Client: How does a binder cover a greasy patch bordered by charged and polar side chains? That is the problem on the acetolactate synthase small subunit from the Bacteroidota/Chlorobiota group.

The target sequence: MTDPEIPSAESSHILTIKVSNSFNALARIAGLFSGRGFNIDSISIGESERPETASCTITTHGDTRIVEQITRQLDKLVDIEEVSDLTNEPHVSRELALIKVAAPPETRSEIMQIANIFRSNIVDISPATLTIEITGNRNKVDACIGMLRPFGLKEVARTGMIAMPREYQGSV

The starting minibinder, 81 residues long: SEEKKYKDLLLALYQVLKYALEFDMSKKALNKMVSLVQQLRKGDSISSVRKELQQFVKDNGISVSYFKDERVRAVLNDFNN

This is the structural model for those sequences.
């Protein structure tokens, strides 16, 4: 029952966090969100440009004031080197998804046409399924899944968003 | 034929969806295009889905001349220009 006309009280947020390369840091981050009753929509973490640190991207939705409080609490943790809220800043973002879809002979060509429109790749084939790899922003990935859903989604695996600040206002 | 009308409309839907992806249109716009394809597949009337597609193109300021395929242009126009 969300009302899209009230965005300031409940909105989407993109946080990037640079952490010491520690499994304890991930548990503490998750605990902060869980402890305040926030749903994490996605979390992605991997090694950064420095081998002792990791880059973490979290997407969430909720009360902007509470997200700001969480951001301040994250910034106080000893394992957190930096927290940035990219929600309203210029940024680049991507997500990869693997989508296994039912593809018997009678629908297979249409599924392949959809994959082509989304500039995605077929990465696995069986007599009854196709597995599609798509990379793009959240809207593109969501639209692709939506187009494929009526055929029967067998499995979807998503990395979640990764994001970083944009340095130039030109094309990429 | 009705089969040709269906195929031409589906082609037009895909080309407009491709446009929406290429020009990074909003989540609302992409969701609308996905919905129109699904409506056609569920058996909603060809004329009803075509009218909604035409309205989408108009509402978003999309030039019909962008699309080079004459079948697509015919679907998007109300009559032969």
């Amino acid at each position: 029952m969300t009302d899209p006309e009230i965005p300031s009280a409940e909105s989407s947020h993109i946080l990037t966090i640079k952490v010491s390369n520690s499994f304890n840091a991930l548990a503490r981050i998750a605990g902060l969100f869980s402890g305040r009753g926030f749903n994490i929509d996605s979390i992605s973490i991997g090694e950064s440009e420095r081998p002792e640190t990791a880059s973490c991207t979290i997407t969430t939705h909720g009360d902007t004031r509470i997200v700001e409080q969480i951001t301040r609490q994250l910034d106080k943790l000893v394992d957190i080197e930096e927290v940035s809220d990219l929600t309203n800043e210029p940024h680049v973002s991507r997500e990869l998804a693997l989508i296994k879809v039912a593809a018997p002979p009678e629908t297979r060509s249409e599924i392949m046409q959809i994959a082509n429109i989304f500039r995605s790749n077929i990465v696995d084939i069986s007599p009854a399924t196709l597995t599609i790899e798509i990379t793009g922003n959240r809207n593109k990935v969501d639209a692709c899944i939506g187009m494929l859903r009526p055929f029967g989604l067998k499995e979807v695996a998503r990395t979640g968003m990764i994001a970083m600040p944009r340095e130039y206002q030109g094309s990429v | 034929s009705e089969e040709k009308k269906y195929k031409d409309l589906l082609l037009a839907l895909y080309q407009v969806l491709k446009y929406a992806l290429e020009f990074d249109m909003s989540k609302k716009a992409l969701n609308k295009m996905v919905s129109l394809v699904q409506q056609l597949r569920k058996g909603d009337s060809i004329s009803s889905v075509r009218k909604e597609l035409q309205q989408f193109v108009k509402d978003n300021g999309i030039s019909v001349s962008y699309f080079k395929d004459e079948r697509v242009r015919a679907v998007l126009n109300d009559f032969n220009n």

Consultant: The binder lays two helices across a largely helical surface, where the target's I117, F118, M147 and F151 are hydrophobic and its E110, R119 and K140 carry charge. All structures here, and all verdicts on binding, are computed rather than measured. Each round makes a substitution in the best design so far, called the reference.

Client: Would S26Q make the binder better?

Consultant: Probably not; predicted binding looks unchanged. Serine and glutamine in this loop both just graze the target's N139. Elsewhere, binder E22 gains a salt bridge to target R119, while binder L30 loses contact with target A143. The starting design remains the reference.

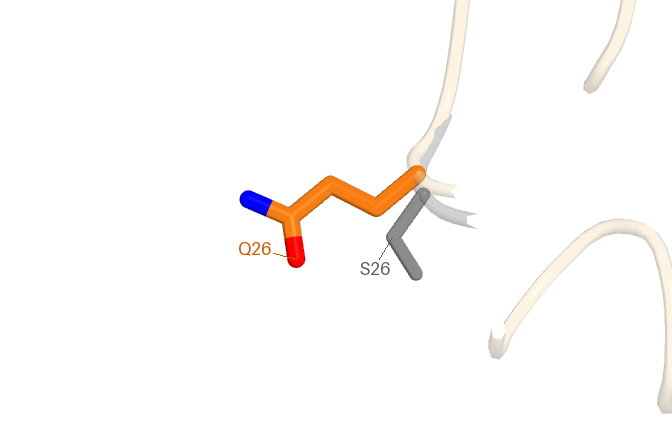
S26Q, with the old side chain gray and the new one orange; target residues, blue in close-ups, are too distant to appear here. Only one of the repeated predictions is pictured each time, with dashes for its possible hydrogen bonds; only those that persist from model to model count as bonds in the text.

Client: Would the binder bind better or worse after Y14K?

Consultant: Neither; it is expected to be similar. On helix 1, Y14 hydrogen-bonds to the target's E110 and rests against Q113, I117 and M147. Lysine keeps the I117 contact and hydrogen-bonds to Q113, which may offset losing the ring. Tyrosine stays.

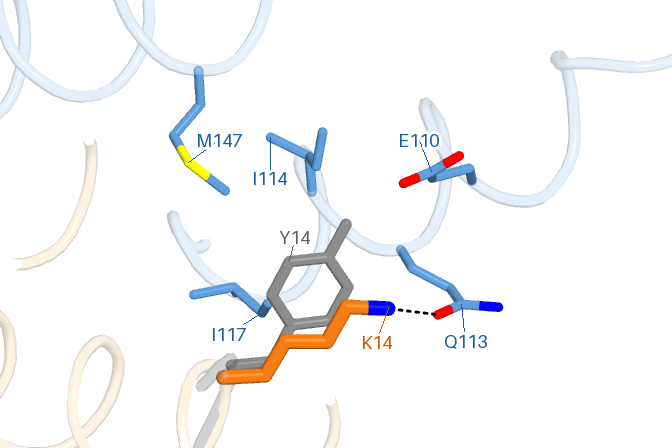
Y14K with target E110, Q113, I114, I117 and M147.

Client: Predict the consequence of V37L for target engagement.

Consultant: Probably weaker engagement. V37, on helix 2, sits against the target's M147. The leucine variant cannot be placed reliably, so no contacts explain the loss.

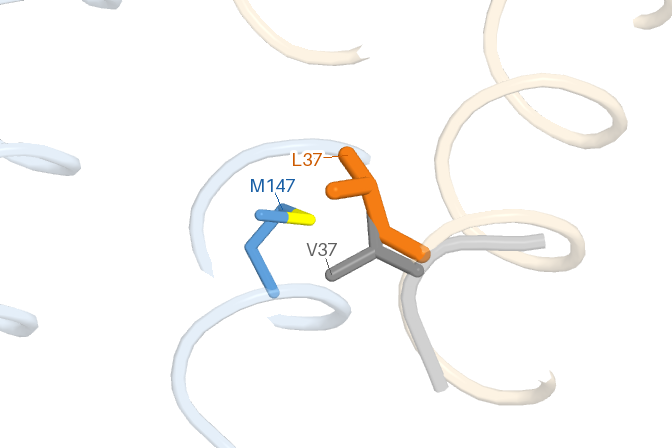
V37L beside target M147.

Client: Would L10K improve the binder?

Consultant: Probably, yes, by the predictions. Leucine on helix 1 hardly reaches the target's E110, whereas lysine forms a salt bridge with it. A positive charge plausibly suits that carboxylate better than a hydrocarbon does. L10K joins the reference.

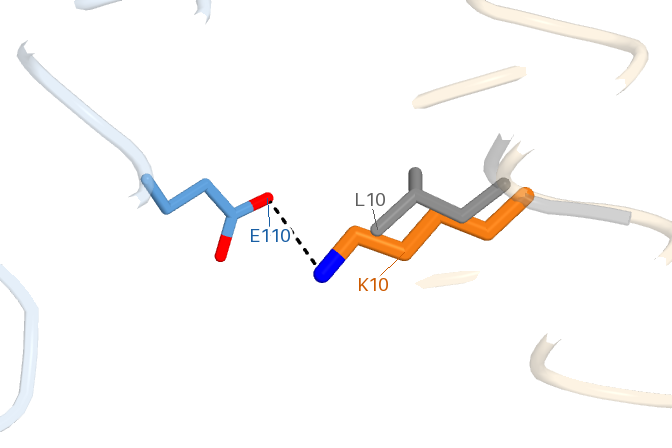
L10K beside target E110.

Client: Is binding better or worse after E22D?

Consultant: Neither, as modelled. Both acids reach from helix 1 to form a salt bridge with the target's R119. The variant also has binder K18 near that arginine's like charge, without an evident net cost. E22 stays.

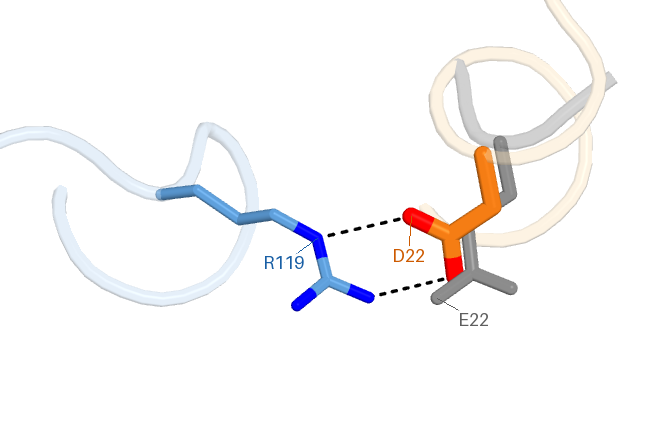
E22D beside target R119.

Client: What does L30V do to engagement?

Consultant: It is predicted to be far weaker. L30, on helix 2, lies against the target's N139 and A143. Valine gives no dependable bound arrangement; its shorter reach and lower preference for helices may both matter.

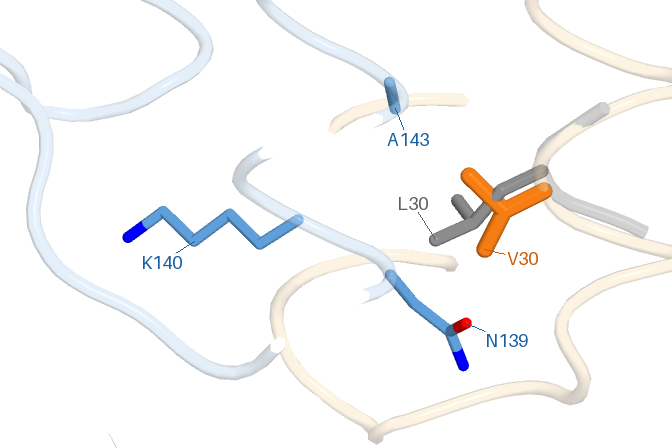
L30V with target N139, K140 and A143.

Client: Would R41Y make the binder better?

Consultant: Probably not; the prediction looks worse. In this reference, R41 on helix 2 leans on the target's F151. Tyrosine keeps that contact and adds packing and a hydrogen bond with target E110, but binder Y14 loses target M147. That loss, or removing a positive charge near E110, may outweigh the gains.

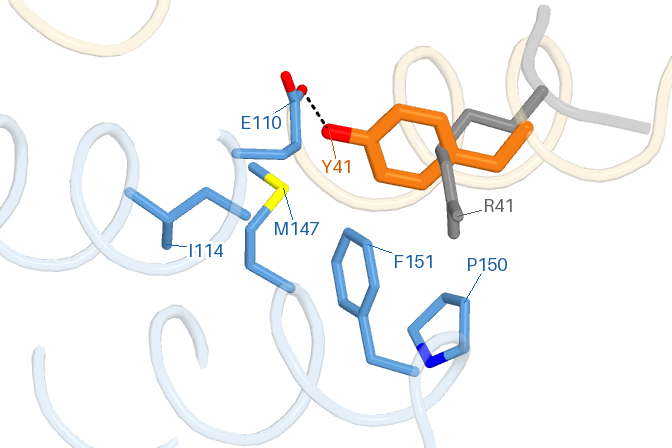
R41Y with target E110, I114, M147, P150 and F151.

Client: Better or worse after K10Y?

Consultant: Worse, the predictions suggest. Tyrosine lies against the target's E110 and hydrogen-bonds to it, but the salt bridge is gone. Charge seems more valuable here than a neutral contact.

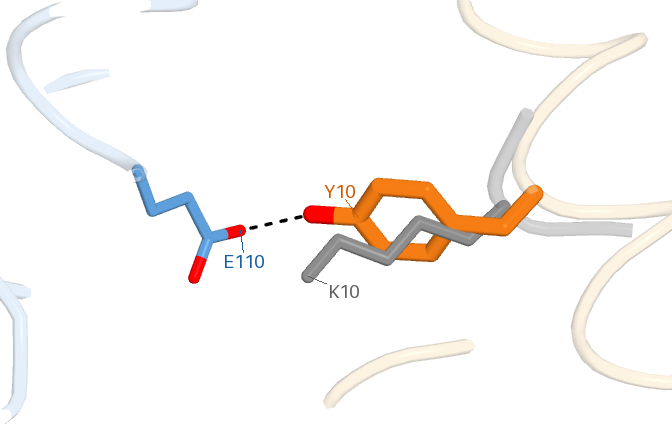
K10Y beside target E110.

Client: Predict the consequence of R41H.

Consultant: Much weaker engagement is expected. Histidine is shorter than arginine and mostly neutral, so it may supply neither the reach to target F151 nor the charge. Its complex is too uncertain to confirm this.

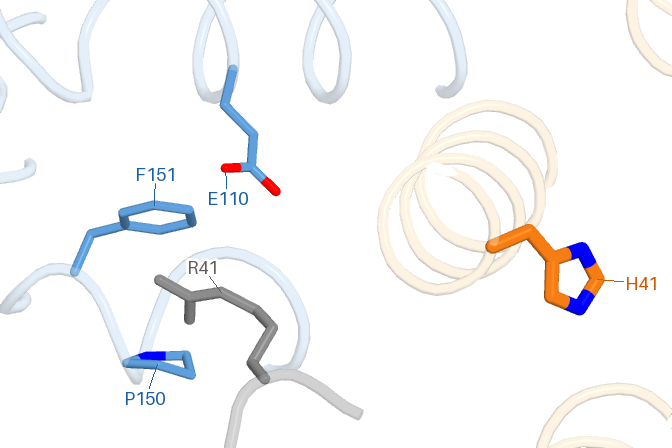
R41H, laid onto the earlier design's pose, with target E110, P150 and F151.

Client: Would L30S make a better binder?

Consultant: Probably not; it is computed to be far worse, with no trustworthy placement on the target. Small, polar serine presumably cannot replace leucine's packing against target N139 and A143.

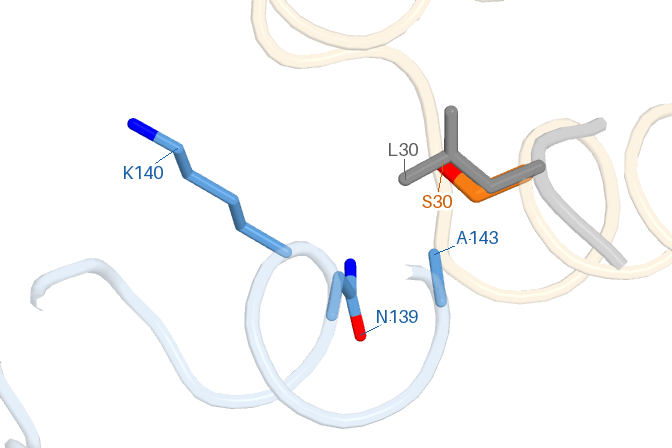
L30S with target N139, K140 and A143.

Client: Would it bind better or worse after K10R?

Consultant: Neither; predicted binding is similar. Arginine preserves the salt bridge to target E110, supporting the idea that position 10 needs a positive charge more than a particular shape. The reference keeps lysine.

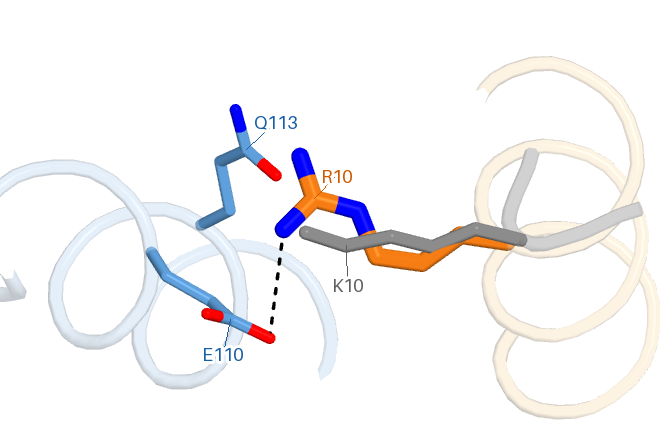
K10R with target E110 and Q113.

Client: What is the consequence of V37Y for engagement?

Consultant: Far stronger engagement is predicted. Valine meets only the target's M147; tyrosine also reaches I114 and F151 and hydrogen-bonds to E110. The ring appears to fill hydrophobic space while delivering its hydroxyl to the acid, something leucine cannot offer. Binder Y14 loses target M147 and binder Q38 loses target P150, evidently an affordable price. The reference now carries L10K and V37Y.

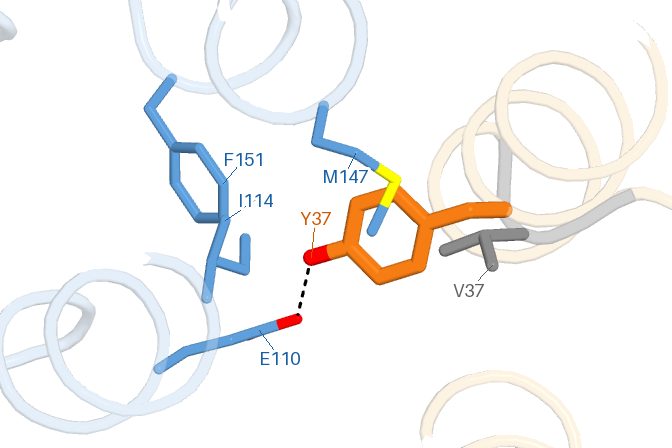
V37Y with target E110, I114, M147 and F151.

Client: Would E22D make this new reference better?

Consultant: Probably not; the prediction again looks unchanged. The salt bridge to target R119 survives, and binder K18 again comes near that arginine. Glutamate is retained.

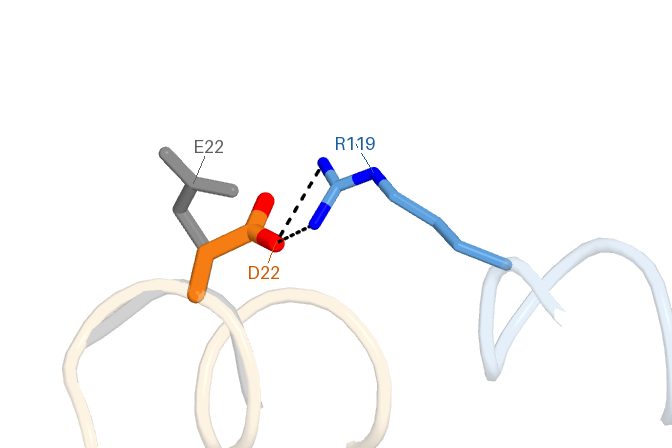
E22D beside target R119.

Client: Is binding better or worse with K18L?

Consultant: Far worse, as computed. Lysine and leucine at this helix 1 position both only brush the target's I117, so the contacts do not explain the drop.

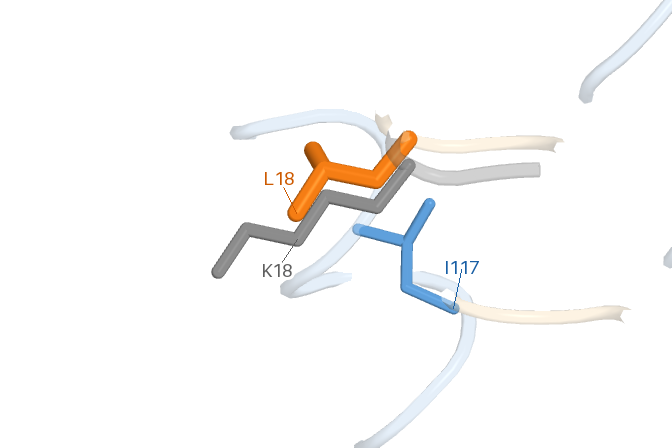
K18L beside target I117.

Client: Predict how L30I affects engagement.

Consultant: Probably weaker engagement. Isoleucine only skims the target's N139 and A143, where leucine sits snugly. Binder L17 and L21 also lose target I117, although binder Y14 regains target M147. Since the two side chains are isomers, shape is the likely cause, perhaps by shifting how the helices sit.

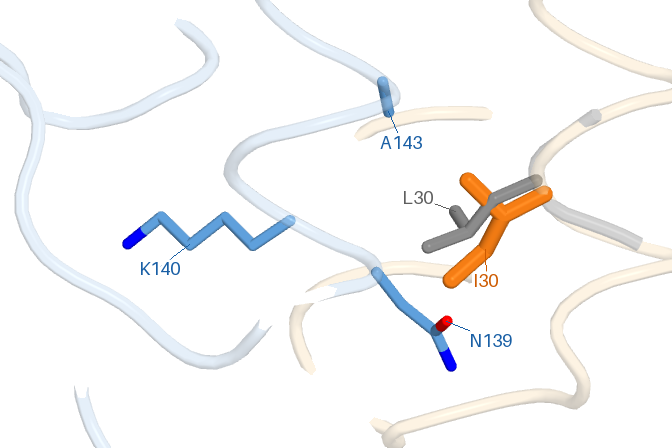
L30I with target N139, K140 and A143.

Client: Would Y14R make the binder better?

Consultant: Probably not; modelled binding looks worse. Arginine still lies against the target's Q113 and I117, but its hydrogen bond goes to Q113 instead of E110, and binder Q38 recovers target P150. Lysine makes the same hydrogen-bond swap harmlessly in the starting design, so that alone is no explanation. Arginine's shape or the newer neighbours may matter.

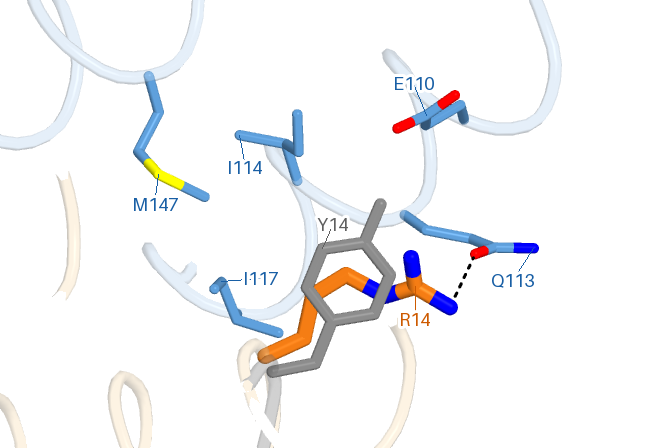
Y14R with target E110, Q113, I114, I117 and M147.

Client: Better or worse after Q38F?

Consultant: Much worse, by the predictions. Q38, on helix 2, hydrogen-bonds to the backbone of target G146. Phenylalanine cannot make that bond and may be too bulky, though without a reliable model of its complex this remains inference.

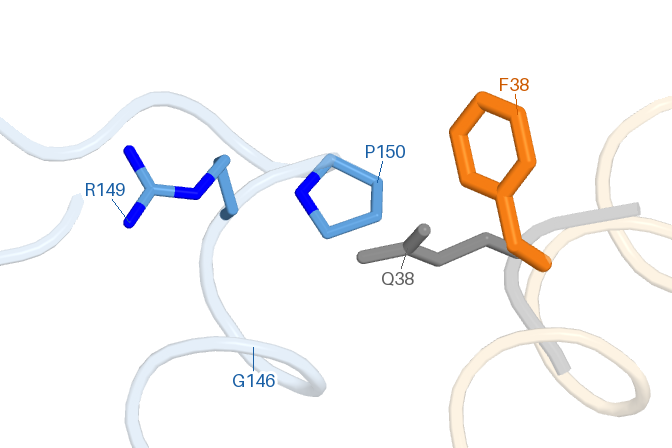
Q38F with target G146, R149 and P150.

Client: What does L21A mean for engagement?

Consultant: It is expected to be far weaker. From helix 1, leucine spans the target's I117, F118 and K140, while alanine reaches only F118. Binder Y14 gains a hydrogen bond to target Q113 and binder Q38 touches target P150, but these apparently cannot replace the lost hydrophobic cover.

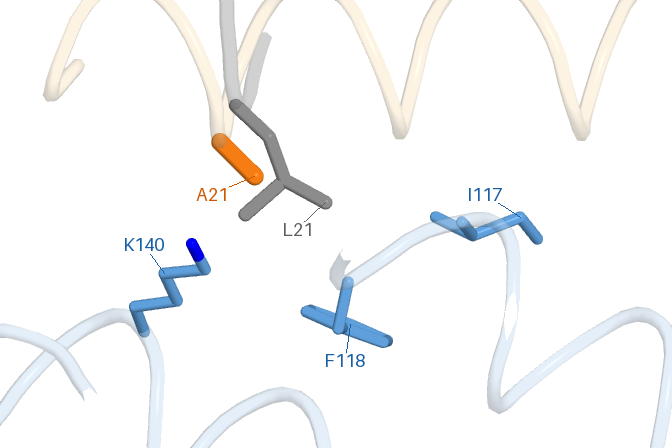
L21A with target I117, F118 and K140.

Client: Which design comes out best overall?

Consultant: The one carrying L10K and V37Y. It is predicted to bind far better than the start, and its interface is modelled with confidence.

Its sequence: SEEKKYKDLKLALYQVLKYALEFDMSKKALNKMVSLYQQLRKGDSISSVRKELQQFVKDNGISVSYFKDERVRAVLNDFNN

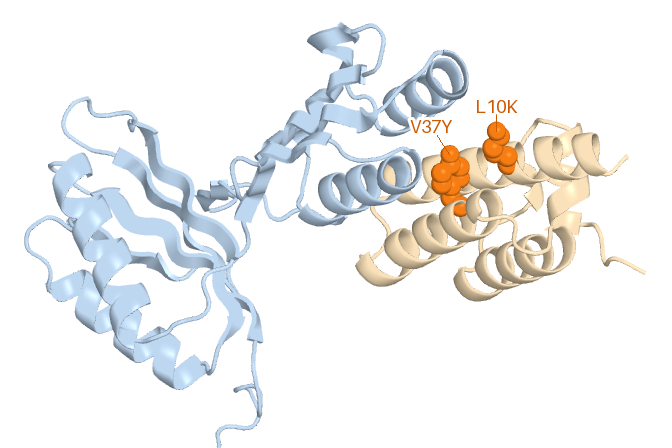
The whole final complex, with the target pale blue, the binder pale orange and the side chains that differ from the start as orange spheres.

Client: So what does this target want from a binder?

Consultant: The predictions favor surrounding the target's E110 with positive charges and hydrogen-bond donors: lysine or arginine at binder position 10, arginine at 41, and tyrosines at 14 and 37. Y37 brings the largest gain, probably because it serves both that acid and the adjoining hydrophobic surface.

Across the greasy patch, they favor leucine at binder positions 21 and 30, alongside L17 and V34, which pack there but are untested. At the edges, binder Q38 bonds to the target backbone, and either acid at position 22 pairs with target R119.

They argue against shrinking the binder's L21, shortening or rebranching L30, putting neutral rings at 10, 38 or 41, and placing leucine at 37 or arginine at 14. They also favor keeping K18 over leucine, even though it has little visible contact with the target.